Student: My starting design is an antibody Fv: VH: QVQLQESGPGLVKPSETLSLTCTVSGFLNPDDEFHWVRQAPGKGLEWLGVIFFHGITLYNTPFTSRLTISVDTSKNQFSLKLSSVTAADTAVYYCARLESSALDHWGQGTLVTVSS VL: EIVLTQSPDFQSVTPKEKVTITCRASQSVRRRLHWYQQKPDQSPKLLIKHASTLESGIPSRFSGSGSGTDFTLTINSLEAEDAATYYCQQYRRIHKTFGQGTKLEIK

Its target is a TfoX family protein from Enterobacteriaceae: MRLSKYSLDAALKEKSTRNTRERLKDLPNMSFHLEAILGEVGIKDVRALRILGAKMCWLRLRQQNSLVTEKILFMLEGAIIGIHEAALPVARRQELAEWADSLTPKQEFPAELE

Predicted starting complex, target first:
Amino acid sequence: MRLSKYSLDAALKEKSTRNTRERLKDLPNMSFHLEAILGEVGIKDVRALRILGAKMCWLRLRQQNSLVTEKILFMLEGAIIGIHEAALPVARRQELAEWADSLTPKQEFPAELE
Amino acid sequence: QVQLQESGPGLVKPSETLSLTCTVSGFLNPDDEFHWVRQAPGKGLEWLGVIFFHGITLYNTPFTSRLTISVDTSKNQFSLKLSSVTAADTAVYYCARLESSALDHWGQGTLVTVSS
Amino acid sequence: EIVLTQSPDFQSVTPKEKVTITCRASQSVRRRLHWYQQKPDQSPKLLIKHASTLESGIPSRFSGSGSGTDFTLTINSLEAEDAATYYCQQYRRIHKTFGQGTKLEIK
Repeated sequence: MRLSKYSLDAALKEKSTRNTRERLKDLPNMSFHLEAILGEVGIKDVRALRILGAKMCWLRLRQQNSLVTEKILFMLEGAIIGIHEAALPVARRQELAEWADSLTPKQEFPAELE
Repeated sequence: QVQLQESGPGLVKPSETLSLTCTVSGFLNPDDEFHWVRQAPGKGLEWLGVIFFHGITLYNTPFTSRLTISVDTSKNQFSLKLSSVTAADTAVYYCARLESSALDHWGQGTLVTVSS
Repeated sequence: EIVLTQSPDFQSVTPKEKVTITCRASQSVRRRLHWYQQKPDQSPKLLIKHASTLESGIPSRFSGSGSGTDFTLTINSLEAEDAATYYCQQYRRIHKTFGQGTKLEIK
């Protein structure tokens, strides 16, 4: 089940009139390091994180550093919906994991070296 | 509910660029993926590429030198350009939305014929 | 690239019969395989997700099974409206590939 569906323009307008003071560091799963690497790819506030969504933010991080793990994807999703990443519904976690796996083919290394 | 509609010229001359637009109506999710798939007359489905709503693209390997997929988020439009076309590029072209791993909404398709 | 090979390419069928279509993948796709139905002059329509899950609104006479490299689509009591071409599609990778299609026609 996808989380929510918004027109991009409507979502931007709604977010700009709400939570203008909410900072990335105030979200669950957000560390100084995660905030820093998000900033390096242009994701500097909660508005940008919520508009882009977890998948797109994760892709931007992954393009900069191929070692960015799918745990980061779960942390971003949890930050967006306001829960700890360990509390993600099992079905959503599996969906995100399958999506991430489909984009990053296994290397010549055996799977157990992951 | 999301609806998709392909549009563009039905006839393109060889060596020129095929250009199509997919107009999306309804509410869009930032997680949505928009895929282009084509089908030559009497043949099967061939995946061309994907664009994520915010502009990241991946292309099928045979098309990486000729294919460009782009988005205009202000118009909810996705475009496909295929350069240096030949008769082998004659096909019905579909845009489709992927949700939860599946291409669950398809446009009606538009036939593009490459002929001199 | 993951190649999907369907069998048969074509089958002429009688209403009420059970029809079985197979899809074989060149490497494991786990259960990450969908089935689509395409009627003449129409867009493909999602039929079965995740090898075996019916999409909302699809009649229960359709079922899917399999995992790894071998998958089956079954129509338990064929109806005339089921005359169409059926495609499997893997989503193990973002680079989608489709089977070549299986065309069913009514006798």

How does it sit?

Tutor: All structures and binding effects here come from computation, not measurement. H: and L: mark the binder's heavy and light chains, target residues have no prefix, and each chain is numbered sequentially.

H:Pro30, H:Phe52, H:His54 and H:Ile56 cover a hydrophobic patch of Ile51, Leu52, Met56, Leu59 and Trp99. H:Asp31 forms a salt bridge with Arg92, while L:Arg32 and L:Arg92 both pair with Asp101. This design is the current lead until another beats it.

Student: I only have budget for improvements. Does H:p.Asn29Arg/H:p.Asp32Tyr qualify?

Tutor: It doesn't; predicted binding is flat. Neither original CDR-H1 residue steadily touches the target, and the new pose is too uncertain to interpret.

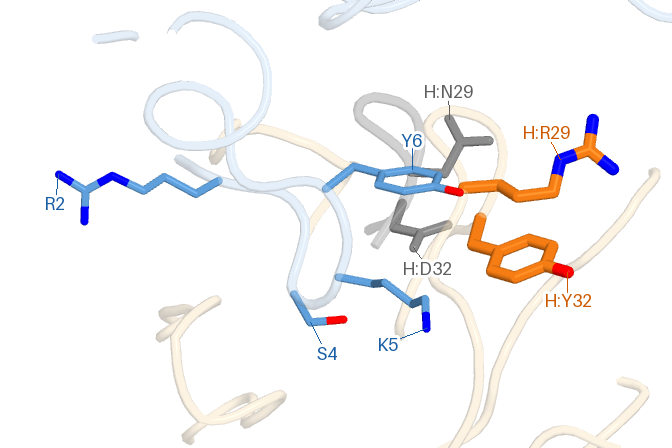
H:p.Asn29Arg/H:p.Asp32Tyr near Arg2 and Tyr6, with old side chains gray, new ones orange and target residues blue. In every panel, a dashed line is a polar contact in that particular model; the text counts only contacts that most of the models share.

Student: What does H:p.Asn29Gly/H:p.Phe53Lys/H:p.Ala102Pro do to affinity?

Tutor: It is predicted to lower it. The replaced residues lack stable contacts and no reliable pose emerges, so the cause is unclear.

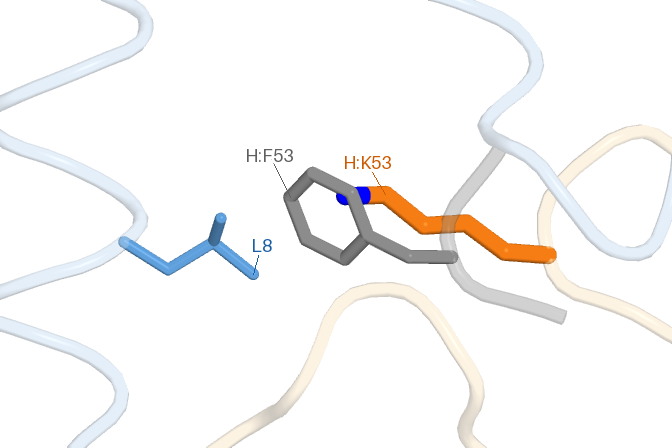
H:p.Phe53Lys beside Leu8.

Student: Is H:p.Asp32Pro/H:p.Phe53His affinity-enhancing, affinity-reducing or neutral?

Tutor: Affinity-reducing, as modelled. Neither position has a steady contact to lose. Proline might strain CDR-H1, but the pose is unresolved.

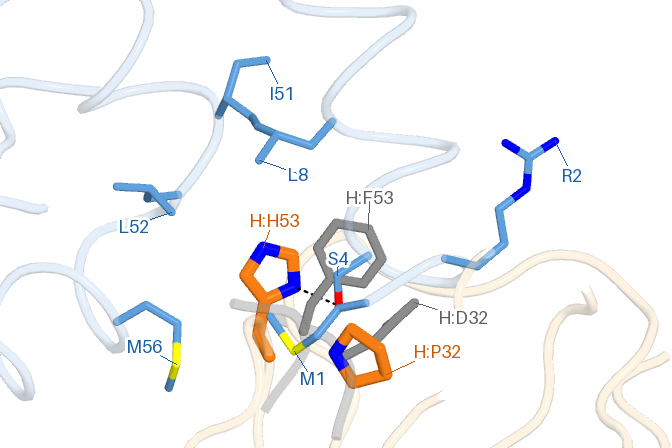
H:p.Asp32Pro/H:p.Phe53His with Ile51, Leu52 and Met56.

Student: Suppose L:p.Arg32His/L:p.Arg92Gly goes in. What happens to binding?

Tutor: It is expected to weaken. Both arginines that pair with Asp101 disappear, and L:Arg32 also rests against Glu98. The new placement is uncertain, but this acidic stretch plausibly needs positive partners.

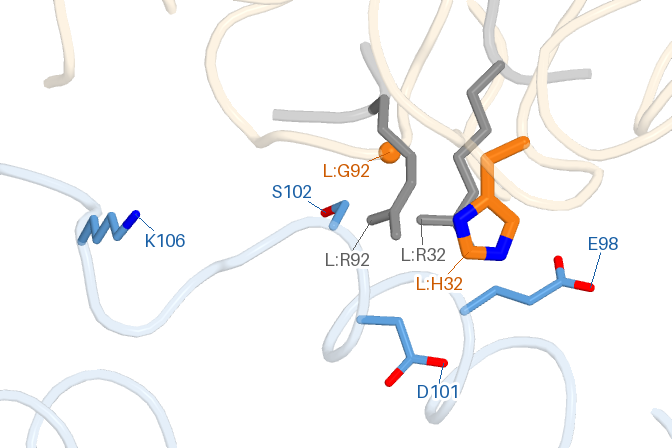
L:p.Arg32His/L:p.Arg92Gly near Glu98 and Asp101.

Student: Does H:p.Asn29Gly/H:p.Ser100Gly qualify for my budget?

Tutor: No; computed binding is about level. H:Gly29, like the asparagine, has no lasting contact. The pose shifts and H:Ser100's hydrogen bond to Glu95 fades to a graze, suggesting that bond is dispensable.

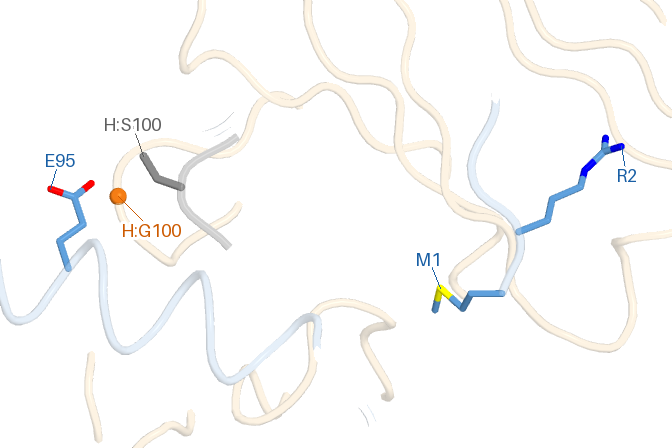
H:p.Ser100Gly with Met1, Arg2 and Glu95.

Student: How does H:p.Asn29Gln/H:p.Glu33Leu/H:p.Leu98Trp affect affinity?

Tutor: It lowers predicted affinity. Of the original three, only H:Glu33 holds the target, through a hydrogen bond to Trp99 that leucine's side chain cannot make. That may matter, though three changes and a doubtful pose leave it open.

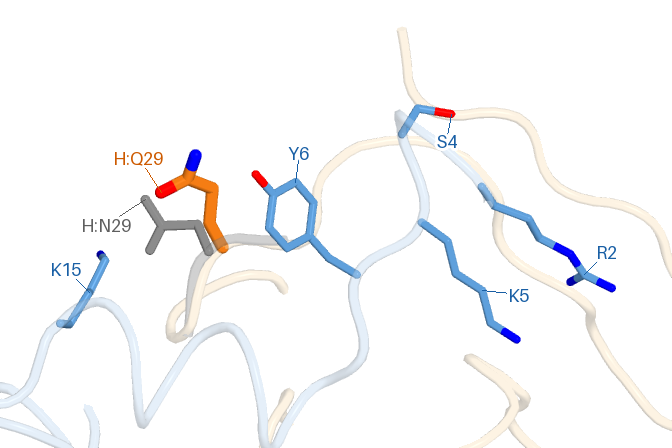
H:p.Asn29Gln near Ser4, Lys5 and Tyr6.

Student: How would you classify L:p.Arg32Val/L:p.Ile94Ser?

Tutor: Affinity-reducing in the prediction, with no dependable pose. Valine cannot keep the Asp101 salt bridge, and serine offers little to replace isoleucine against Leu103. Either loss could contribute.

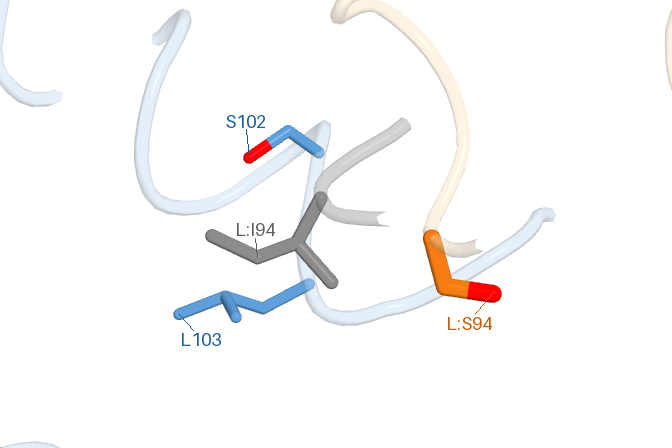
L:p.Ile94Ser beside Ser102 and Leu103, with the variant laid onto the earlier pose.

Student: What if I introduce L:p.Arg93Ile/L:p.Ile94Leu?

Tutor: Binding is expected to weaken. In the current lead, these CDR-L3 residues hydrogen-bond to the backbone of Asp101 and Ser102. New side-chain shapes may disturb that fit, although the resulting pose is unclear.

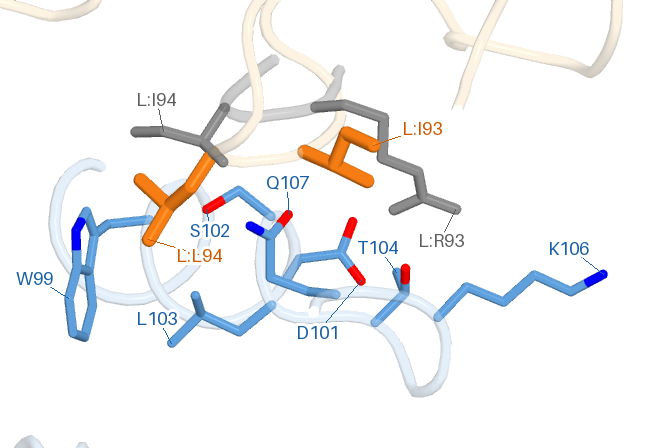
L:p.Arg93Ile/L:p.Ile94Leu with Asp101, Ser102 and Leu103.

Student: Is H:p.Phe53Tyr/H:p.Ile56Thr/H:p.Glu99Asn worth my budget?

Tutor: No; predicted binding is flat. In a shifted pose, H:Tyr53 gains packing against Ile51 and Leu52, position H:56 trades Leu59 for Phe109, and H:99 stays unengaged. Gains and losses may cancel.

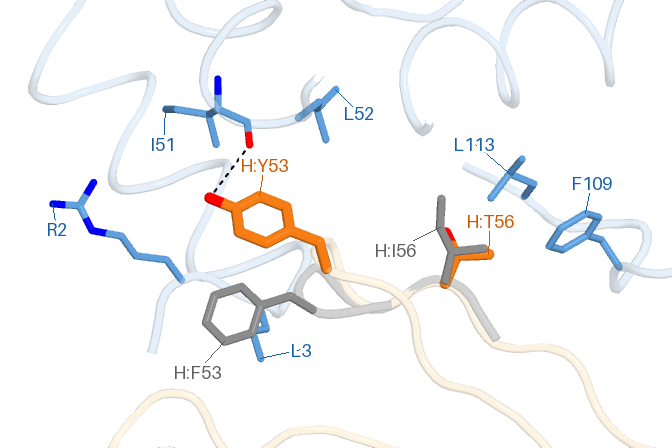
H:p.Phe53Tyr/H:p.Ile56Thr near Ile51, Leu52 and Phe109, with the old binder laid onto the new pose.

Student: What does H:p.Ile56Tyr/L:p.Tyr91Phe do to affinity?

Tutor: It raises predicted affinity, making this the current lead. H:Tyr56 in CDR-H2 still lies against Leu59, perhaps covering the hydrophobic patch better with its ring. L:Phe91 only brushes Glu98 and Ser102, as tyrosine does, while L:His50 gains a hydrogen bond to Glu98. Neither change can be credited alone.

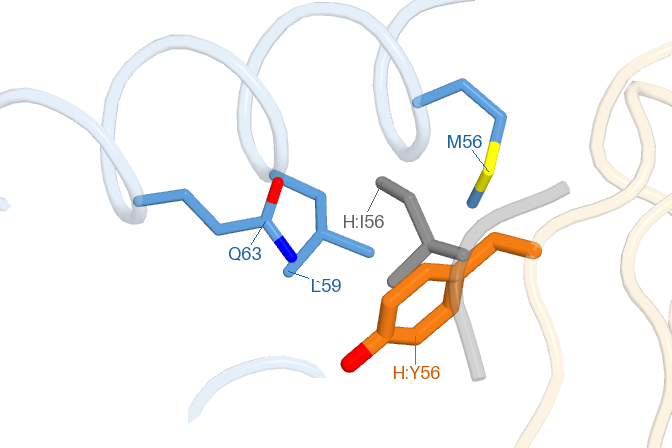
H:p.Ile56Tyr with Met56, Leu59 and Gln63.

Student: On that background, how does H:p.Phe52Tyr/H:p.Ser100Arg classify?

Tutor: Affinity-enhancing, as computed, so both changes carry forward. H:Tyr52 keeps the ring against Met56 and Trp99 and adds a hydrogen bond to Trp99, which plausibly helps. H:Arg100 only grazes Ala91 and Glu95, losing serine's backbone bond to the latter. As the pose shifts, H:His54 and H:Tyr56 reach Tyr6, and H:Tyr56 leaves Leu59.

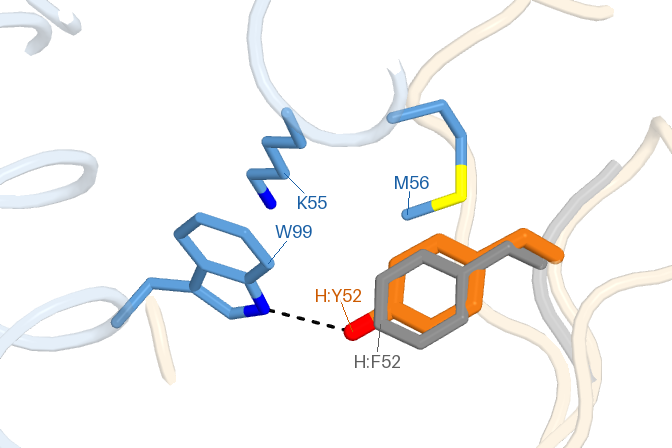
H:p.Phe52Tyr near Met56 and Trp99, with the old binder laid onto the new pose.

Student: Suppose I add H:p.Pro30Gly/H:p.Asp31Tyr/H:p.His54Asp?

Tutor: Predicted binding weakens sharply, with no trustworthy pose. H:Pro30 makes only glancing contact in the current lead, but H:Asp31 pairs with Arg92 and bonds to the backbone of Ala54 and Lys55. H:His54 nestles among Tyr6, Ile51 and Leu52. Losing a salt bridge and putting charge beside hydrophobic residues could both be costly.

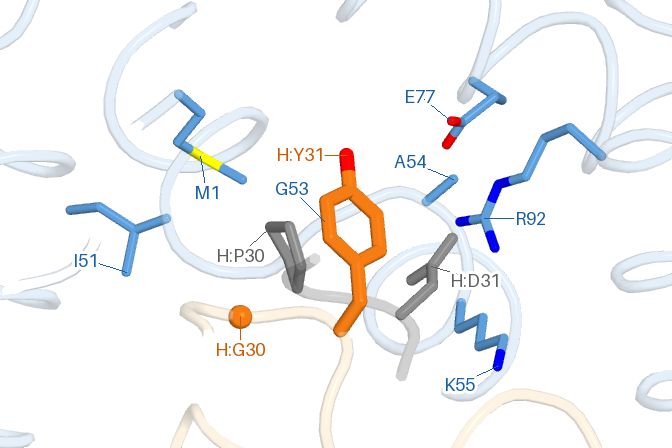
H:p.Pro30Gly/H:p.Asp31Tyr with Ile51, Lys55 and Arg92.

Student: Does H:p.Leu58Tyr/H:p.Ala102Pro qualify as an improvement?

Tutor: It doesn't; modelled binding goes down. Position H:58 keeps Met1 but loses Leu3. Hydrogen bonds from H:Glu33 to Trp99 and H:Ser101 to Glu98 also vanish. Position H:102 has no steady contact either way, though proline might reshape CDR-H3.

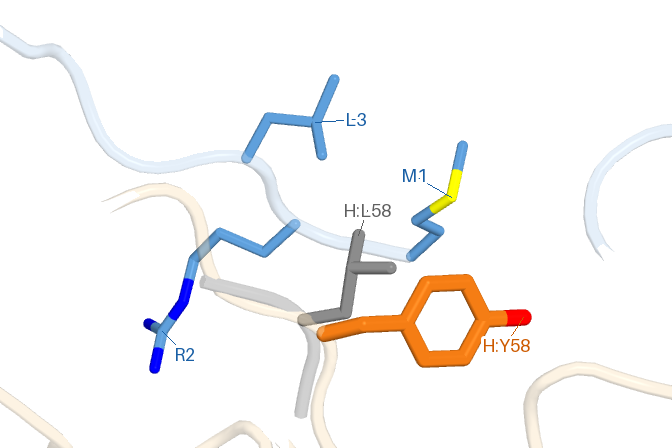
H:p.Leu58Tyr beside Met1, Arg2 and Leu3.

Student: What does H:p.Tyr56Val/H:p.Ser101Tyr do to affinity?

Tutor: It greatly lowers predicted affinity. H:Tyr56 lies against Tyr6, Met56 and Arg60 and hydrogen-bonds to Arg60, while H:Ser101 bonds to Glu98. Valine may be too short and the new tyrosine too bulky, but no reliable pose shows this.

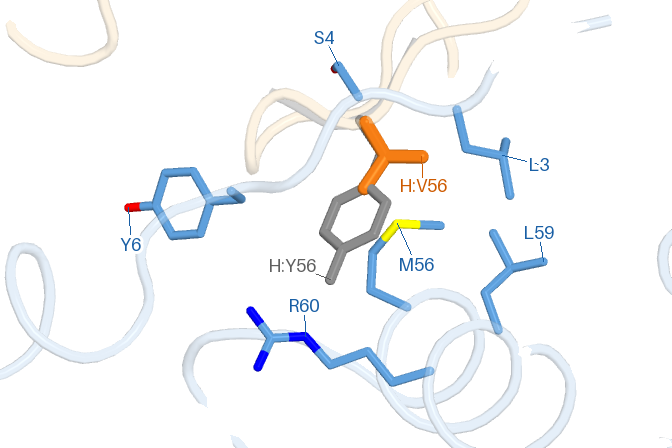
H:p.Tyr56Val near Tyr6, Met56 and Arg60, with the variant laid onto the earlier pose.

Student: Classify H:p.Tyr52Phe/H:p.His54Phe/L:p.Arg93Thr.

Tutor: Affinity-reducing, by prediction. The pose moves, H:Phe52 loses Trp99, and H:Phe54 meets Leu8 and Leu52 without histidine's hydrogen bonds to Tyr6 and Ile51. L:Thr93 gives up Pro105, and H:Tyr56 loses its bond to Arg60. This suggests the patch prefers rings that can also hydrogen-bond.

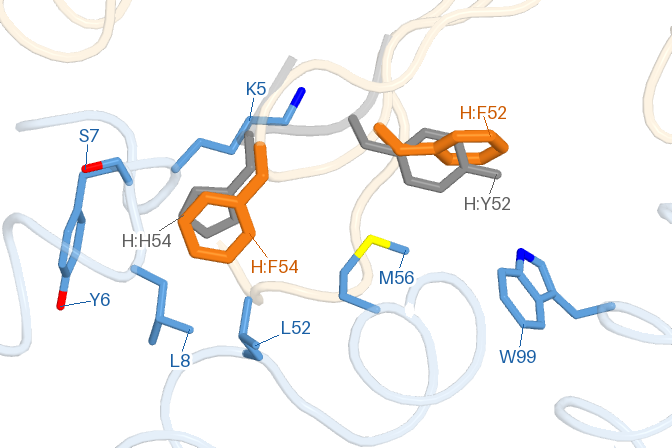
H:p.Tyr52Phe/H:p.His54Phe near Tyr6, Leu52 and Trp99, with the old binder laid onto the new pose.

Student: What would happen with H:p.Phe53Val/H:p.Leu58Tyr/H:p.Asp104Leu?

Tutor: Binding is expected to improve, and this becomes the current lead. H:Tyr58 exchanges Met1 and Leu3 for Glu108 and Pro110, bonding to Glu108's backbone. The other two positions remain unengaged, and bonds from H:Glu33 to Trp99 and H:His54 to Tyr6 are lost. The same tyrosine fares worse alongside H:Pro102, so the accompanying changes seem to matter.

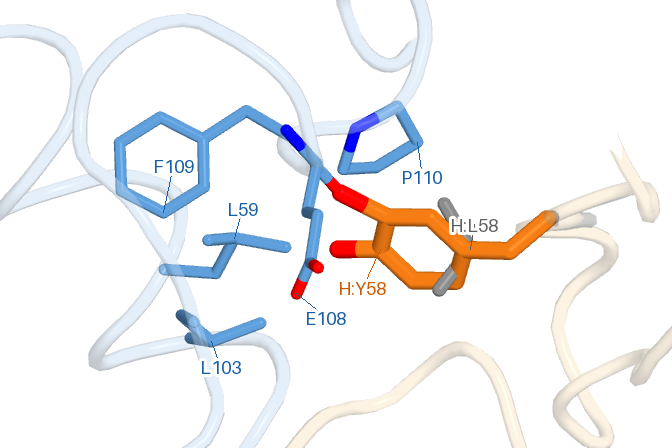
H:p.Leu58Tyr near Glu108 and Pro110, with the old binder laid onto the new pose.

Student: Does H:p.Glu99Tyr/L:p.Arg31Asn/L:p.His95Pro qualify for my budget?

Tutor: It qualifies; predicted binding goes up, and all three are kept. None of these positions steadily contacts the target before or after. The pose shifts, settling H:Arg100 against Ala91 while shedding some contacts with Glu108 and Asp101. Contacts don't explain the gain; loop shape might.

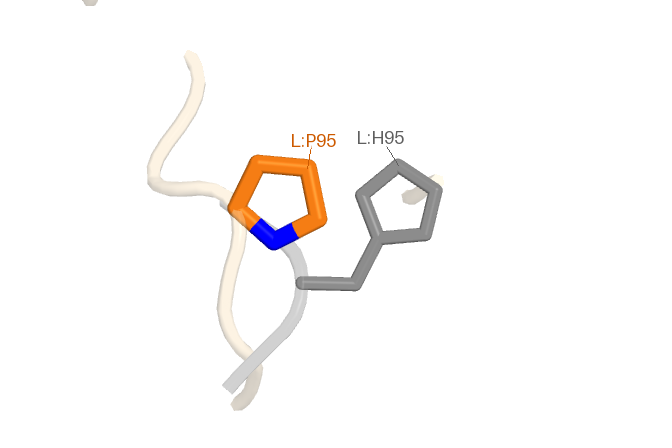
L:p.His95Pro, with no target residue close enough to draw.

Student: Which design is best overall?

Tutor: That one, predicted to be far better than the start: VH: QVQLQESGPGLVKPSETLSLTCTVSGFLNPDDEFHWVRQAPGKGLEWLGVIYVHGYTYYNTPFTSRLTISVDTSKNQFSLKLSSVTAADTAVYYCARLYRSALLHWGQGTLVTVSS VL: EIVLTQSPDFQSVTPKEKVTITCRASQSVRNRLHWYQQKPDQSPKLLIKHASTLESGIPSRFSGSGSGTDFTLTINSLEAEDAATYYCQQFRRIPKTFGQGTKLEIK

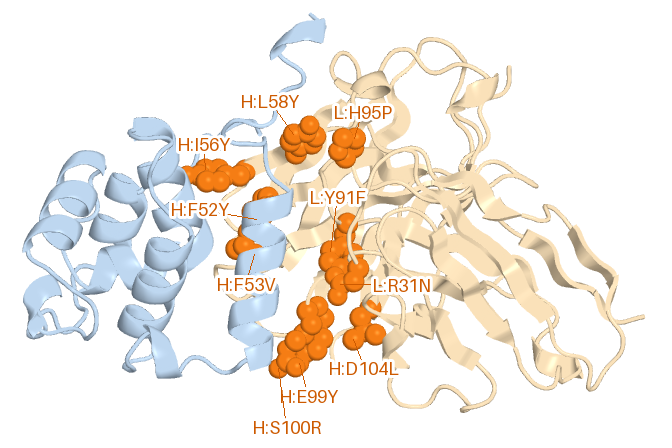
The final complex, with the target pale blue, the binder pale orange and side chains that differ from the start as orange spheres.

Student: What does this target want from a binder?

Tutor: The predictions favor rings with polar groups over its hydrophobic patch: H:Tyr52 at Met56 and Trp99, H:His54 at Tyr6, Ile51 and Leu52, and H:Tyr56 at Met56 and Leu59. Around them, they favor complementary charges: H:Asp31 and H:Glu33 facing Arg92 and Lys55, and L:Arg30, L:Arg32, L:Arg92 and L:Arg93 surrounding Asp101. Polar H:Ser101 and L:His50 bond to Glu98, while L:Ile94 holds Ser102 backbone to backbone.

They disfavor designs that strip those charges, shrink H:Tyr56 while enlarging H:Ser101, put aspartate or phenylalanine at H:54, or place proline at H:32 or H:102. Because every design combines changes, each single-position preference remains an inference.